The target is an alpha/beta-hydrolase from leotiomyceta: MKWNSIIAPLSYSCLALAAGNGPYDASHSADPSLPKHTIYMPNTPPENITLPVLIWGNGACSANGTLFGNFLTNVASYGFMAIASGAPNGHGTTDVQLMKDALDWVKKKAGTAGTRYKNVDTTRLAVAGQSCGGLETYQMRDDPRVHYLGIFNSGFFDLGLIGGIIGMPDEGPETIEEVKKPVFYFLGGEEDIAYKNGMADYAALTGVPKWVGNFPVGHMGTYAQPEGGAFAVAAVNWLSWVLKEDSTKEKWFTGGGAQKAGWEEVDSEGLDGLLTY

The starting design was a 64-residue minibinder: MTKDEKAAEERAKKLALLKKYKEEGDKEKLKQTFQEYFDYVDKELDMFKAADHFEDLLMGIQFI

Co-folded model of the target and the binder:
């Protein structure tokens, strides 16, 4: 008599279905008015909080909006709305236009009474991405609606003229001089193929608040782990600090917390005034 | 041959073609060759291995 005992996954349904470990059960969905994207948010948005926004770009330029599902569901479970480029289980490749489309869409939808978006707050918005998605994140550097940039296992590549022809950004490492917003770099250590690029970008970035850390597991990070592993912890702490203005998270970045969590080569500049930048 | 080894072999072939088409100025074949490798690794490998191999192609492009 064990067929009804298979319900054990259902008795763990919040744990098994919710890949997040935050206070708010979260999941992904598609909205018919934004069919090329995947939305991650609390299933029952709390009445007493606002939801800041993360616009996310996948690695490999993948238009599969569930590629980073464990990581993004965990972020959302801490009271965020994340919008990934690509439909759920989508196909094909991305470009920065999908980030721009998501930003345009969420600006129109946020605050709409009677919808799940009524508490979404687009005045608190970051763009981030892994690898290819990090390059797309840099392309959003001039959008006045974007307040923070997160670069995950990424940095400017010098693809020369081929980059434009193959649909990749043709912006080389010198483009870092155009970045005028705070940037946080979450890299995978020396075995991360983007390590040198990300560290070079961090070193060259001037005149803005910046942070870098390396979790030494390589380019793939921890995103596929249940709840997204160490990279999800870092992302939640970052977004809580900068988008929820939770100043208790500052010392994770500048007070040894990242190092205690296993991050190496941690460095920062200009973070004392981050929230007023 | 493992799927990783096959992807690396296919990458070497694609890099040679990209170099050839760059020297010929053939933009259409450059774009097609790049897309073929993306589609190959996306179909044949799990998502994070595919990403790793694809970005190894990007690294190789820097030297052609």
């Amino acid at each position: 008599m064990k067929w009804n005992s298979i319900i054990a996954p259902l008795s763990y349904s919040c744990l098994a279905l919710a890949a997040g470990n935050g206070p708010y059960d979260a999941s992904h969905s598609a909205d018919p008015s934004l069919p090329k994207h995947t939305i991650y948010m609390p299933n029952t948005p709390p009445e007493n909080i606002t939801l800041p926004v993360l616009i996310w770009g996948n690695g490999a330029c993948s238009a599969n909006g569930t590629l980073f599902g464990n990581f993004l569901t965990n972020v959302a479970s801490y009271g965020f709305m994340a919008i990934a480029s690509g439909a759920p289980n989508g196909h094909g490749t991305t470009d920065v236009q999908l980030m721009k489309d998501a930003l345009d869409w969420v600006k129109k939808k946020a605050g709409t009474a009677g919808t799940r978006y009524k508490n979404v707050d687009t005045t608190r918005l970051a763009v981030a991405g892994q690898s290819c998605g990090g390059l797309e994140t840099y392309q959003m550097r001039d959008d006045p609606r974007v307040h923070y940039l997160g670069i995950f296992n990424s940095g400017f590549f010098d693809l020369g003229l081929i980059g434009g022809i193959i649909g990749m950004p043709d912006e080389g490492p010198e483009t870092i001089e155009e970045v005028k917003k705070p940037v946080f770099y979450f890299l995978g250590g020396e075995e991360d193929i983007a390590y040198k690029n990300g560290m070079a970008d961090y070193a060259a970035l001037t005149g803005v608040p910046k942070w870098v850390g390396n979790f030494p597991v390589g380019h793939m990070g921890t995103y596929a782990q249940p709840e997204g592993g160490a990279f999800a912890v870092a992302a939640v702490n970052w977004l809580s600090w900068v988008l929820k203005e939770d100043s208790t998270k500052e010392k994770w970045f500048t007070g040894g917390g990242a190092q205690k969590a296993g991050w190496e080569e941690v460095d920062s500049e200009g973070l004392d005034g981050l929230l007023t930048y | 041959m493992t799927k990783d080894e096959k992807a690396a072999e296919e990458r070497a072939k694609k890099l040679a073609l990209l170099k050839k088409y760059k020297e010929e100025g053939d933009k259409e074949k450059l774009k097609q060759t790049f897309q073929e490798y993306f589609d190959y690794v996306d179909k044949e490998l799990d998502m994070f291995k595919a990403a790793d191999h694809f970005e190894d192609l990007l690294m190789g492009i820097q030297f052609i």

All structures and binding effects described here were predicted by a model, and none was measured in an experiment.

Owing to L58R, the modelled complex weakened. The mutation replaced a hydrophobic leucine in binder helix 3 with a long, charged arginine. Neither the starting design nor this variant could be placed reliably on the target, so contacts could not explain the loss. The starting design remained the template, the best design so far and the basis for the next variant.

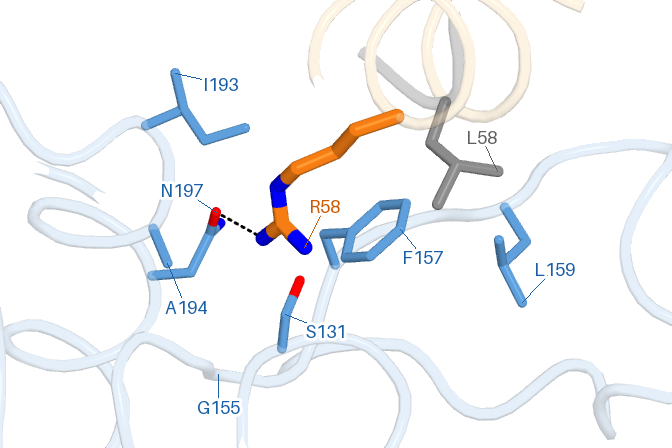
L58R is shown with the old side chain in gray, the new one in orange and target residues, including Ser131, Phe157 and Ile193, in blue. Each close-up shows one of several predicted models, with close polar atoms joined by dashes; a bond that most other predictions lack is treated as absent in the text.

Introducing M47P+E55S raised predicted binding greatly. The binder now took up a defined position on the target. In its helix 3, Ser55 hydrogen-bonded to the backbone of target Ala60, while Pro47 only grazed target Asn64 and Leu67. A small hydroxyl group may fit against the Ala60 loop better than a long glutamate, and proline may help set the start of the helix, but the two contributions could not be separated. Both mutations entered the template.

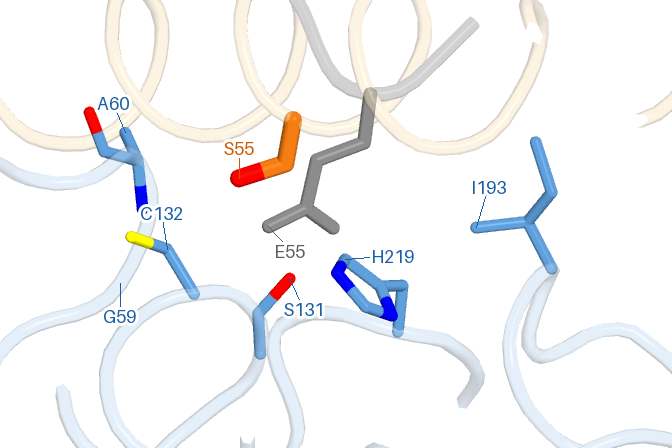
E55S is shown with target Gly59, Ala60, Ser131 and His219.

Note that K27R+F48M was expected to leave the complex about as strong as before. In binder helix 2, Arg27 lay against target Ile165 as the lysine had. In helix 3, Met48 kept the phenylalanine's contacts with target Leu67, Met220, Tyr223 and Ala224, suggesting that this largely hydrophobic patch could accept a flexible nonpolar chain in place of a ring. The template was unchanged.

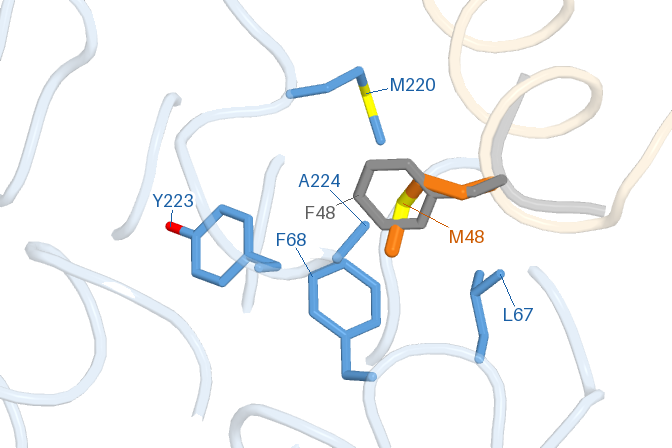
F48M is shown with target Leu67, Phe68, Met220, Tyr223 and Ala224.

Modeling suggested that, upon F54L, the binder lost much of its affinity for the target. Both side chains at this helix 3 position touched target Ala60. Elsewhere, binder Lys31 and Phe34 parted from target Ile165 and Ile162, respectively, while binder Lys22 reached Ile162 and binder Asp42 and Ser55 gained hydrogen bonds to target His91 and His219. This exchange did not readily explain so large a loss, although a flat ring may cover the Ala60 loop better than a branched leucine. Phe54 was kept.

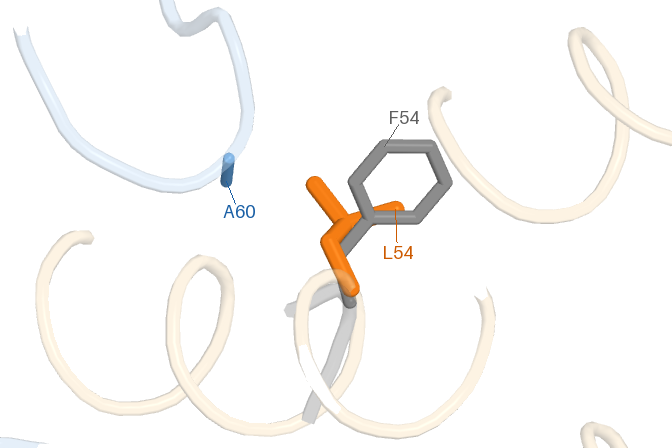
F54L is shown beside target Ala60.

Our model suggested that L30F+Q62R severely hindered recognition of the target. In binder helix 2, Leu30 had nestled against Leu161, Ile162 and Ile165 of a target helix, whereas Phe30 missed Ile162. In helix 3, Arg62 preserved the glutamine's contact with target Phe157 and its hydrogen bond to Asn197. Nearby, however, binder Met59 came away from target Phe157 and Ala194. Either larger side chain could have disturbed the fit, and a new hydrogen bond from binder Asp42 to target His91 evidently did not compensate. Neither mutation was retained.

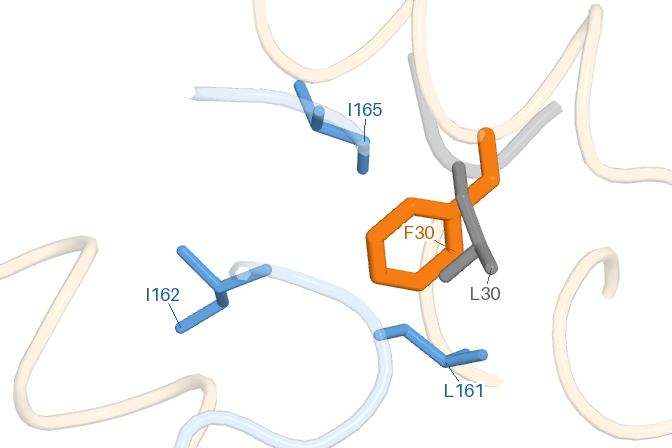
L30F is shown with target Leu161, Ile162 and Ile165.

Owing to I64W, the predicted complex became far weaker. Ile64, in the loop at the binder's C-terminus, had only brushed target Ile162. Tryptophan made fuller contact with that residue, and binder Lys22 reached it too, but binder Gln62 lost its packing against target Phe157. The bulky indole may have won its contact at the expense of the neighbouring helix's fit. The template kept Ile64.

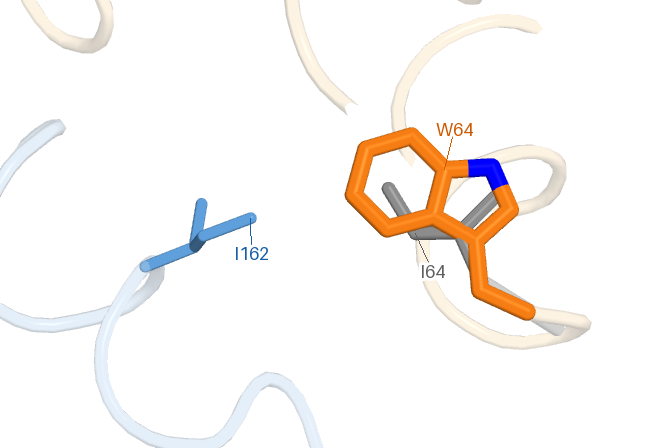
I64W is shown beside target Ile162.

Introducing F48W+S55Y sharply lowered computed binding. Locally, both helix 3 residues touched more of the target. Trp48 kept the phenylalanine's partners and added target Phe68 and a hydrogen bond to the Leu67 backbone. Tyr55 traded the serine's bond to the Ala60 backbone for one to target Gln130, and pressed against Gly59, Ala60, Ser131, His219 and Met220.

Farther away, binder Phe34 lost target Ile162, binder Met59 lost target Ala194, and binder Gln62 lost its hydrogen bond to target Asn197. One or both large rings may have propped the binder away from the rest of the site, a reminder to judge new contacts alongside those they displace. The variant was discarded.

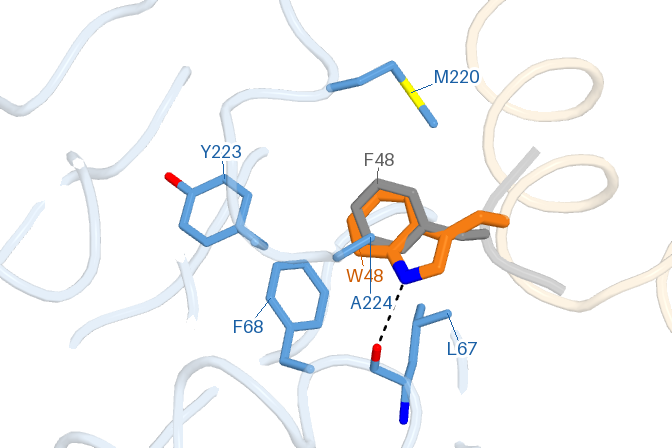
F48W is shown with target Leu67, Phe68, Met220, Tyr223 and Ala224.

Note that L30F+I61R was expected to weaken the complex greatly. This time binder Phe30 retained all the leucine's partners. In helix 3, Ile61 had rested on target Phe157 and Ile162, but Arg61 found no lasting contact, consistent with a charged group being ill suited to a nonpolar surface.

Binder Lys27, Phe48 and Gln62 also lost packing against target Ile165, Tyr223 and Phe157, respectively, though binder Phe34, Asp42 and Ile64 picked up contacts. Both variants containing L30F had fared badly, but each carried another mutation, so the blame remained uncertain. The template stayed as it was.

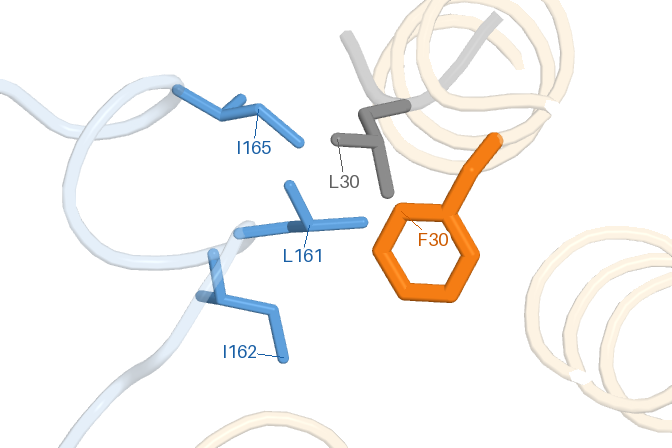
L30F is shown against target Leu161, Ile162 and Ile165.

Modeling suggested that, upon F34I+S55D, the binder roughly retained its affinity. In helix 2, the smaller Ile34 held on to target Ile166 but no longer reached Ile162. Binder Asp55 kept the bond to the target's Ala60 backbone, added hydrogen bonds to Ser131 and His219, and packed against Ala60 and His219. A gain at one position may have offset a loss at the other, or both mutations may have been neutral. The tolerance of aspartate hinted that any difficulty with the original Glu55 lay in its length more than its charge. Neither mutation was carried forward.

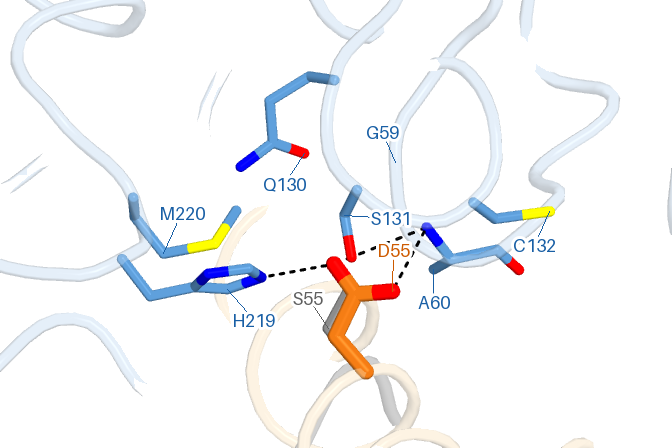
S55D is shown with target Ala60, Gln130, Ser131 and His219.

Our model suggested that A51Y+F54R strongly hindered recognition of the target. In binder helix 3, Ala51 had sat just within reach of target Ala60, Leu67 and Met220. Tyr51 pushed in among target Gly59, Ala60, Phe68 and Met220 and hydrogen-bonded to Gln130 and His219. Arg54 still touched target Ala60, added Ser62, and bonded to the backbones of Ala60, Cys61 and Gly92.

However, the whole binder shifted. Its Lys27 and Lys31 left target Ile165 and its Leu30 left Ile162, while its Phe34 and Ile61 found new partners on that same target helix. There may have been too little room for tyrosine at position 51, and F54L had already suggested that removing the ring at 54 was costly. The variant was set aside.

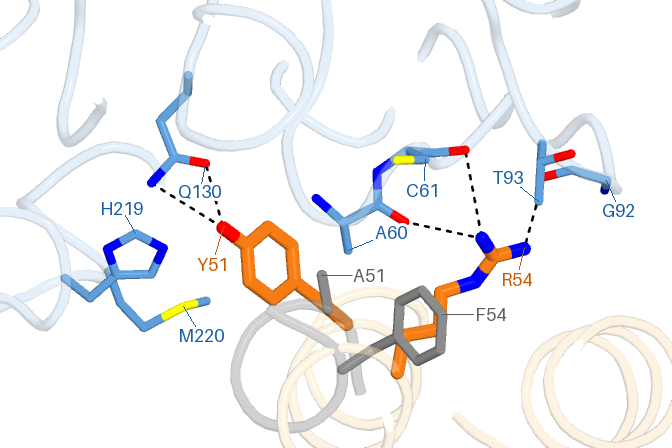
A51Y+F54R is shown with target Ala60, Cys61, Gly92, Gln130 and His219.

Owing to M59Y, the modelled complex strengthened. Met59, in binder helix 3, had lain against target Phe157, Ile193 and Ala194. Tyrosine kept those contacts, extended to Ser131 and Asn197, and hydrogen-bonded to Ser154 and the backbone of Gly155. Next door, binder Leu58 gained contact with target Cys132, and nothing was lost elsewhere. Tyrosine probably suited this pocket because its ring could cover the nonpolar walls while its hydroxyl reached polar groups that methionine could not satisfy. This variant became the template.

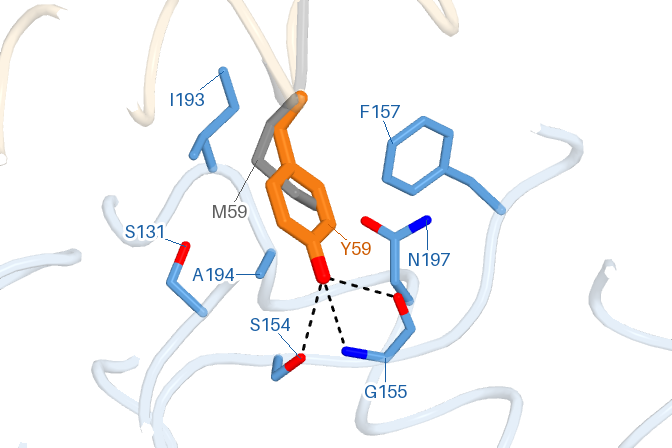
M59Y is shown with target Ser154, Gly155, Phe157, Ile193 and Ala194.

Introducing D56M left predicted binding essentially intact. Aspartate and methionine at this helix 3 position both merely skimmed target Ile193, so the added hydrophobicity apparently found little surface to bury. A hydrogen bond appeared between binder Ser55 and target Ser131 without a clear benefit. The template kept Asp56.

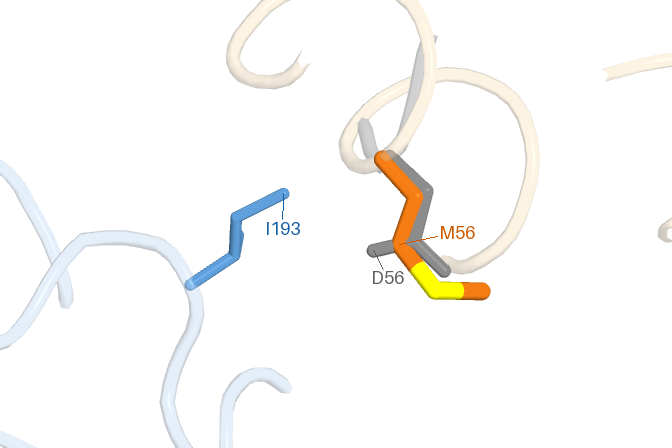
D56M is shown beside target Ile193.

Note that D42L was expected to leave the strength of the complex about the same. Asp42, in binder helix 2, had made only glancing contact with target His91, and leucine had no consistent partner at all. Binder Asp56 settled against target Ile193. Position 42 seemed to lie at the rim of the interface, where its chemistry mattered little, and the mutation was not adopted.

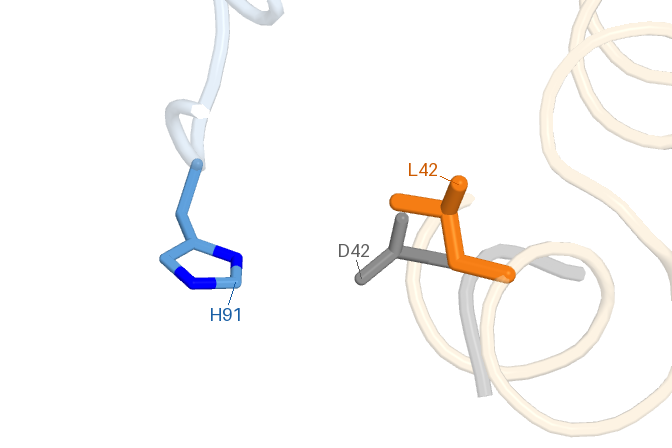
D42L is shown beside target His91.

Modeling suggested that, upon P47I+D52V, the binder lost affinity for the target. In helix 3, Ile47 leaned on target Leu67 more than proline had, and Val52 added target His219 to the aspartate's contact with Met220. Binder Phe48 and Lys49 also reached target Phe68 and Met220, respectively. In exchange, binder Phe38 left target Gly92 and Thr93, and binder Leu58 left target Cys132. Closer packing at the start of the helix may have loosened other parts of the interface, or the beta-branched residues may have suited the helix poorly. Both mutations were dropped.

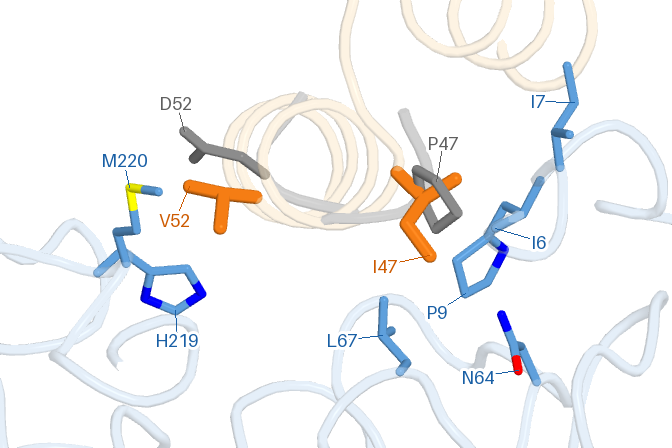
P47I+D52V is shown with target Asn64, Leu67, His219 and Met220.

Our model suggested that F54Y had little effect on recognition of the target. Binder Tyr54 covered target Ala60 as phenylalanine had, and binder Phe63 gained a contact with target Ile193. Set against the large predicted loss with leucine, this supported the idea that the aromatic ring mattered here and that an added hydroxyl was simply tolerated. Phe54 stayed in the template.

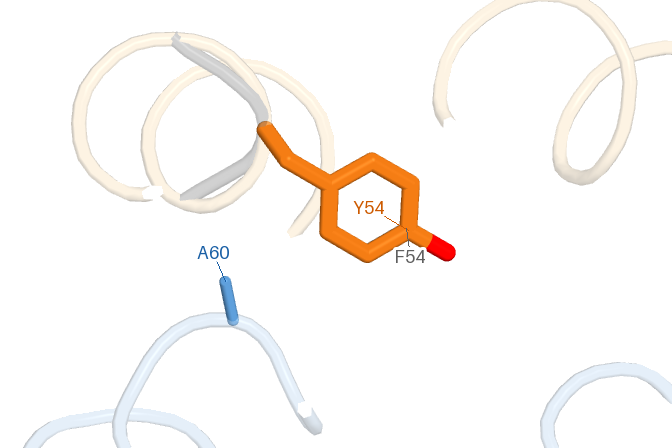
F54Y is shown beside target Ala60.

With K27E, the computed complex stayed about as strong as before. In binder helix 2, Lys27 had touched target Leu161 and Ile165, while glutamate touched only Ile165. Binder Ser55 again gained a hydrogen bond to target Ser131. Since lysine, arginine and glutamate were all accepted, position 27 probably contributed through the nonpolar stem of its side chain, whatever the charge at the tip. The template was retained.

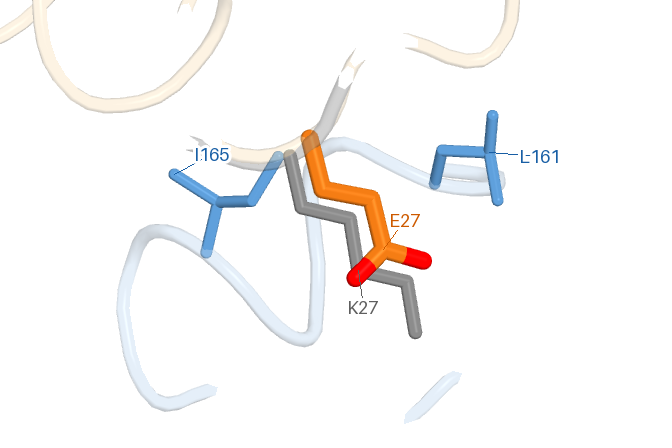
K27E is shown with target Leu161 and Ile165.

The best design overall carried M47P+E55S+M59Y. It had a confidently modelled interface and was predicted to bind far better than the starting design.

Its sequence was: MTKDEKAAEERAKKLALLKKYKEEGDKEKLKQTFQEYFDYVDKELDPFKAADHFSDLLYGIQFI

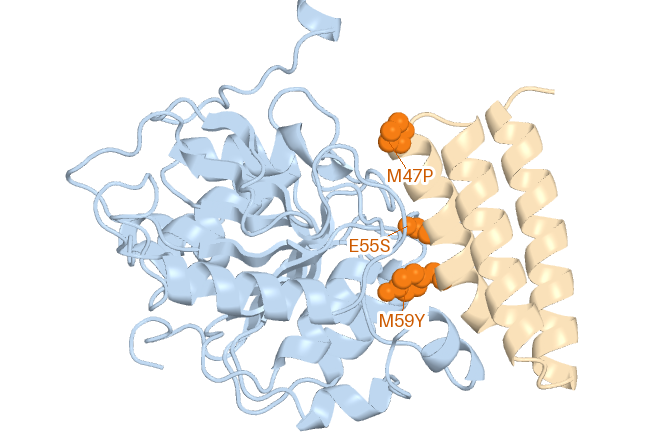
The final complex is shown with the target in pale blue, the binder in pale orange and the side chains of M47P+E55S+M59Y as orange spheres.

Taken together, the predictions favored a binder that laid helix 3 across the target's loops, combining hydrophobic packing with well-placed hydrogen bonds. The clearest single gain came from tyrosine at binder position 59, which packed against target Phe157, Ile193 and Ala194 while bonding to Ser154 and Gly155. At target Ala60, the predictions favored an aromatic ring at binder position 54 and a short hydrogen-bonding residue, serine or aspartate, at 55. Phenylalanine or methionine at 48 suited the patch around target Met220 and Tyr223. Binder Leu58, Ile61 and Gln62 gathered around target Phe157, with Gln62 also bonding to Asn197. From helix 2, the hydrophobic Leu30 and Phe34 met the target helix spanning Leu161 to Ile166, and Phe38 covered target Gly92 and Thr93. Binder positions 27, 42 and 56 were permissive.

The predictions disfavored leucine at 54, tryptophan at 64 and, in the starting design, arginine at 58. On the less direct evidence of paired mutations, they also disfavored larger rings at 30, 48, 51 and 55, arginine at 54, 61 and 62, and beta-branched residues at 47 and 52. Added bulk was favored where it matched the pocket's chemistry and left the rest of the interface in place.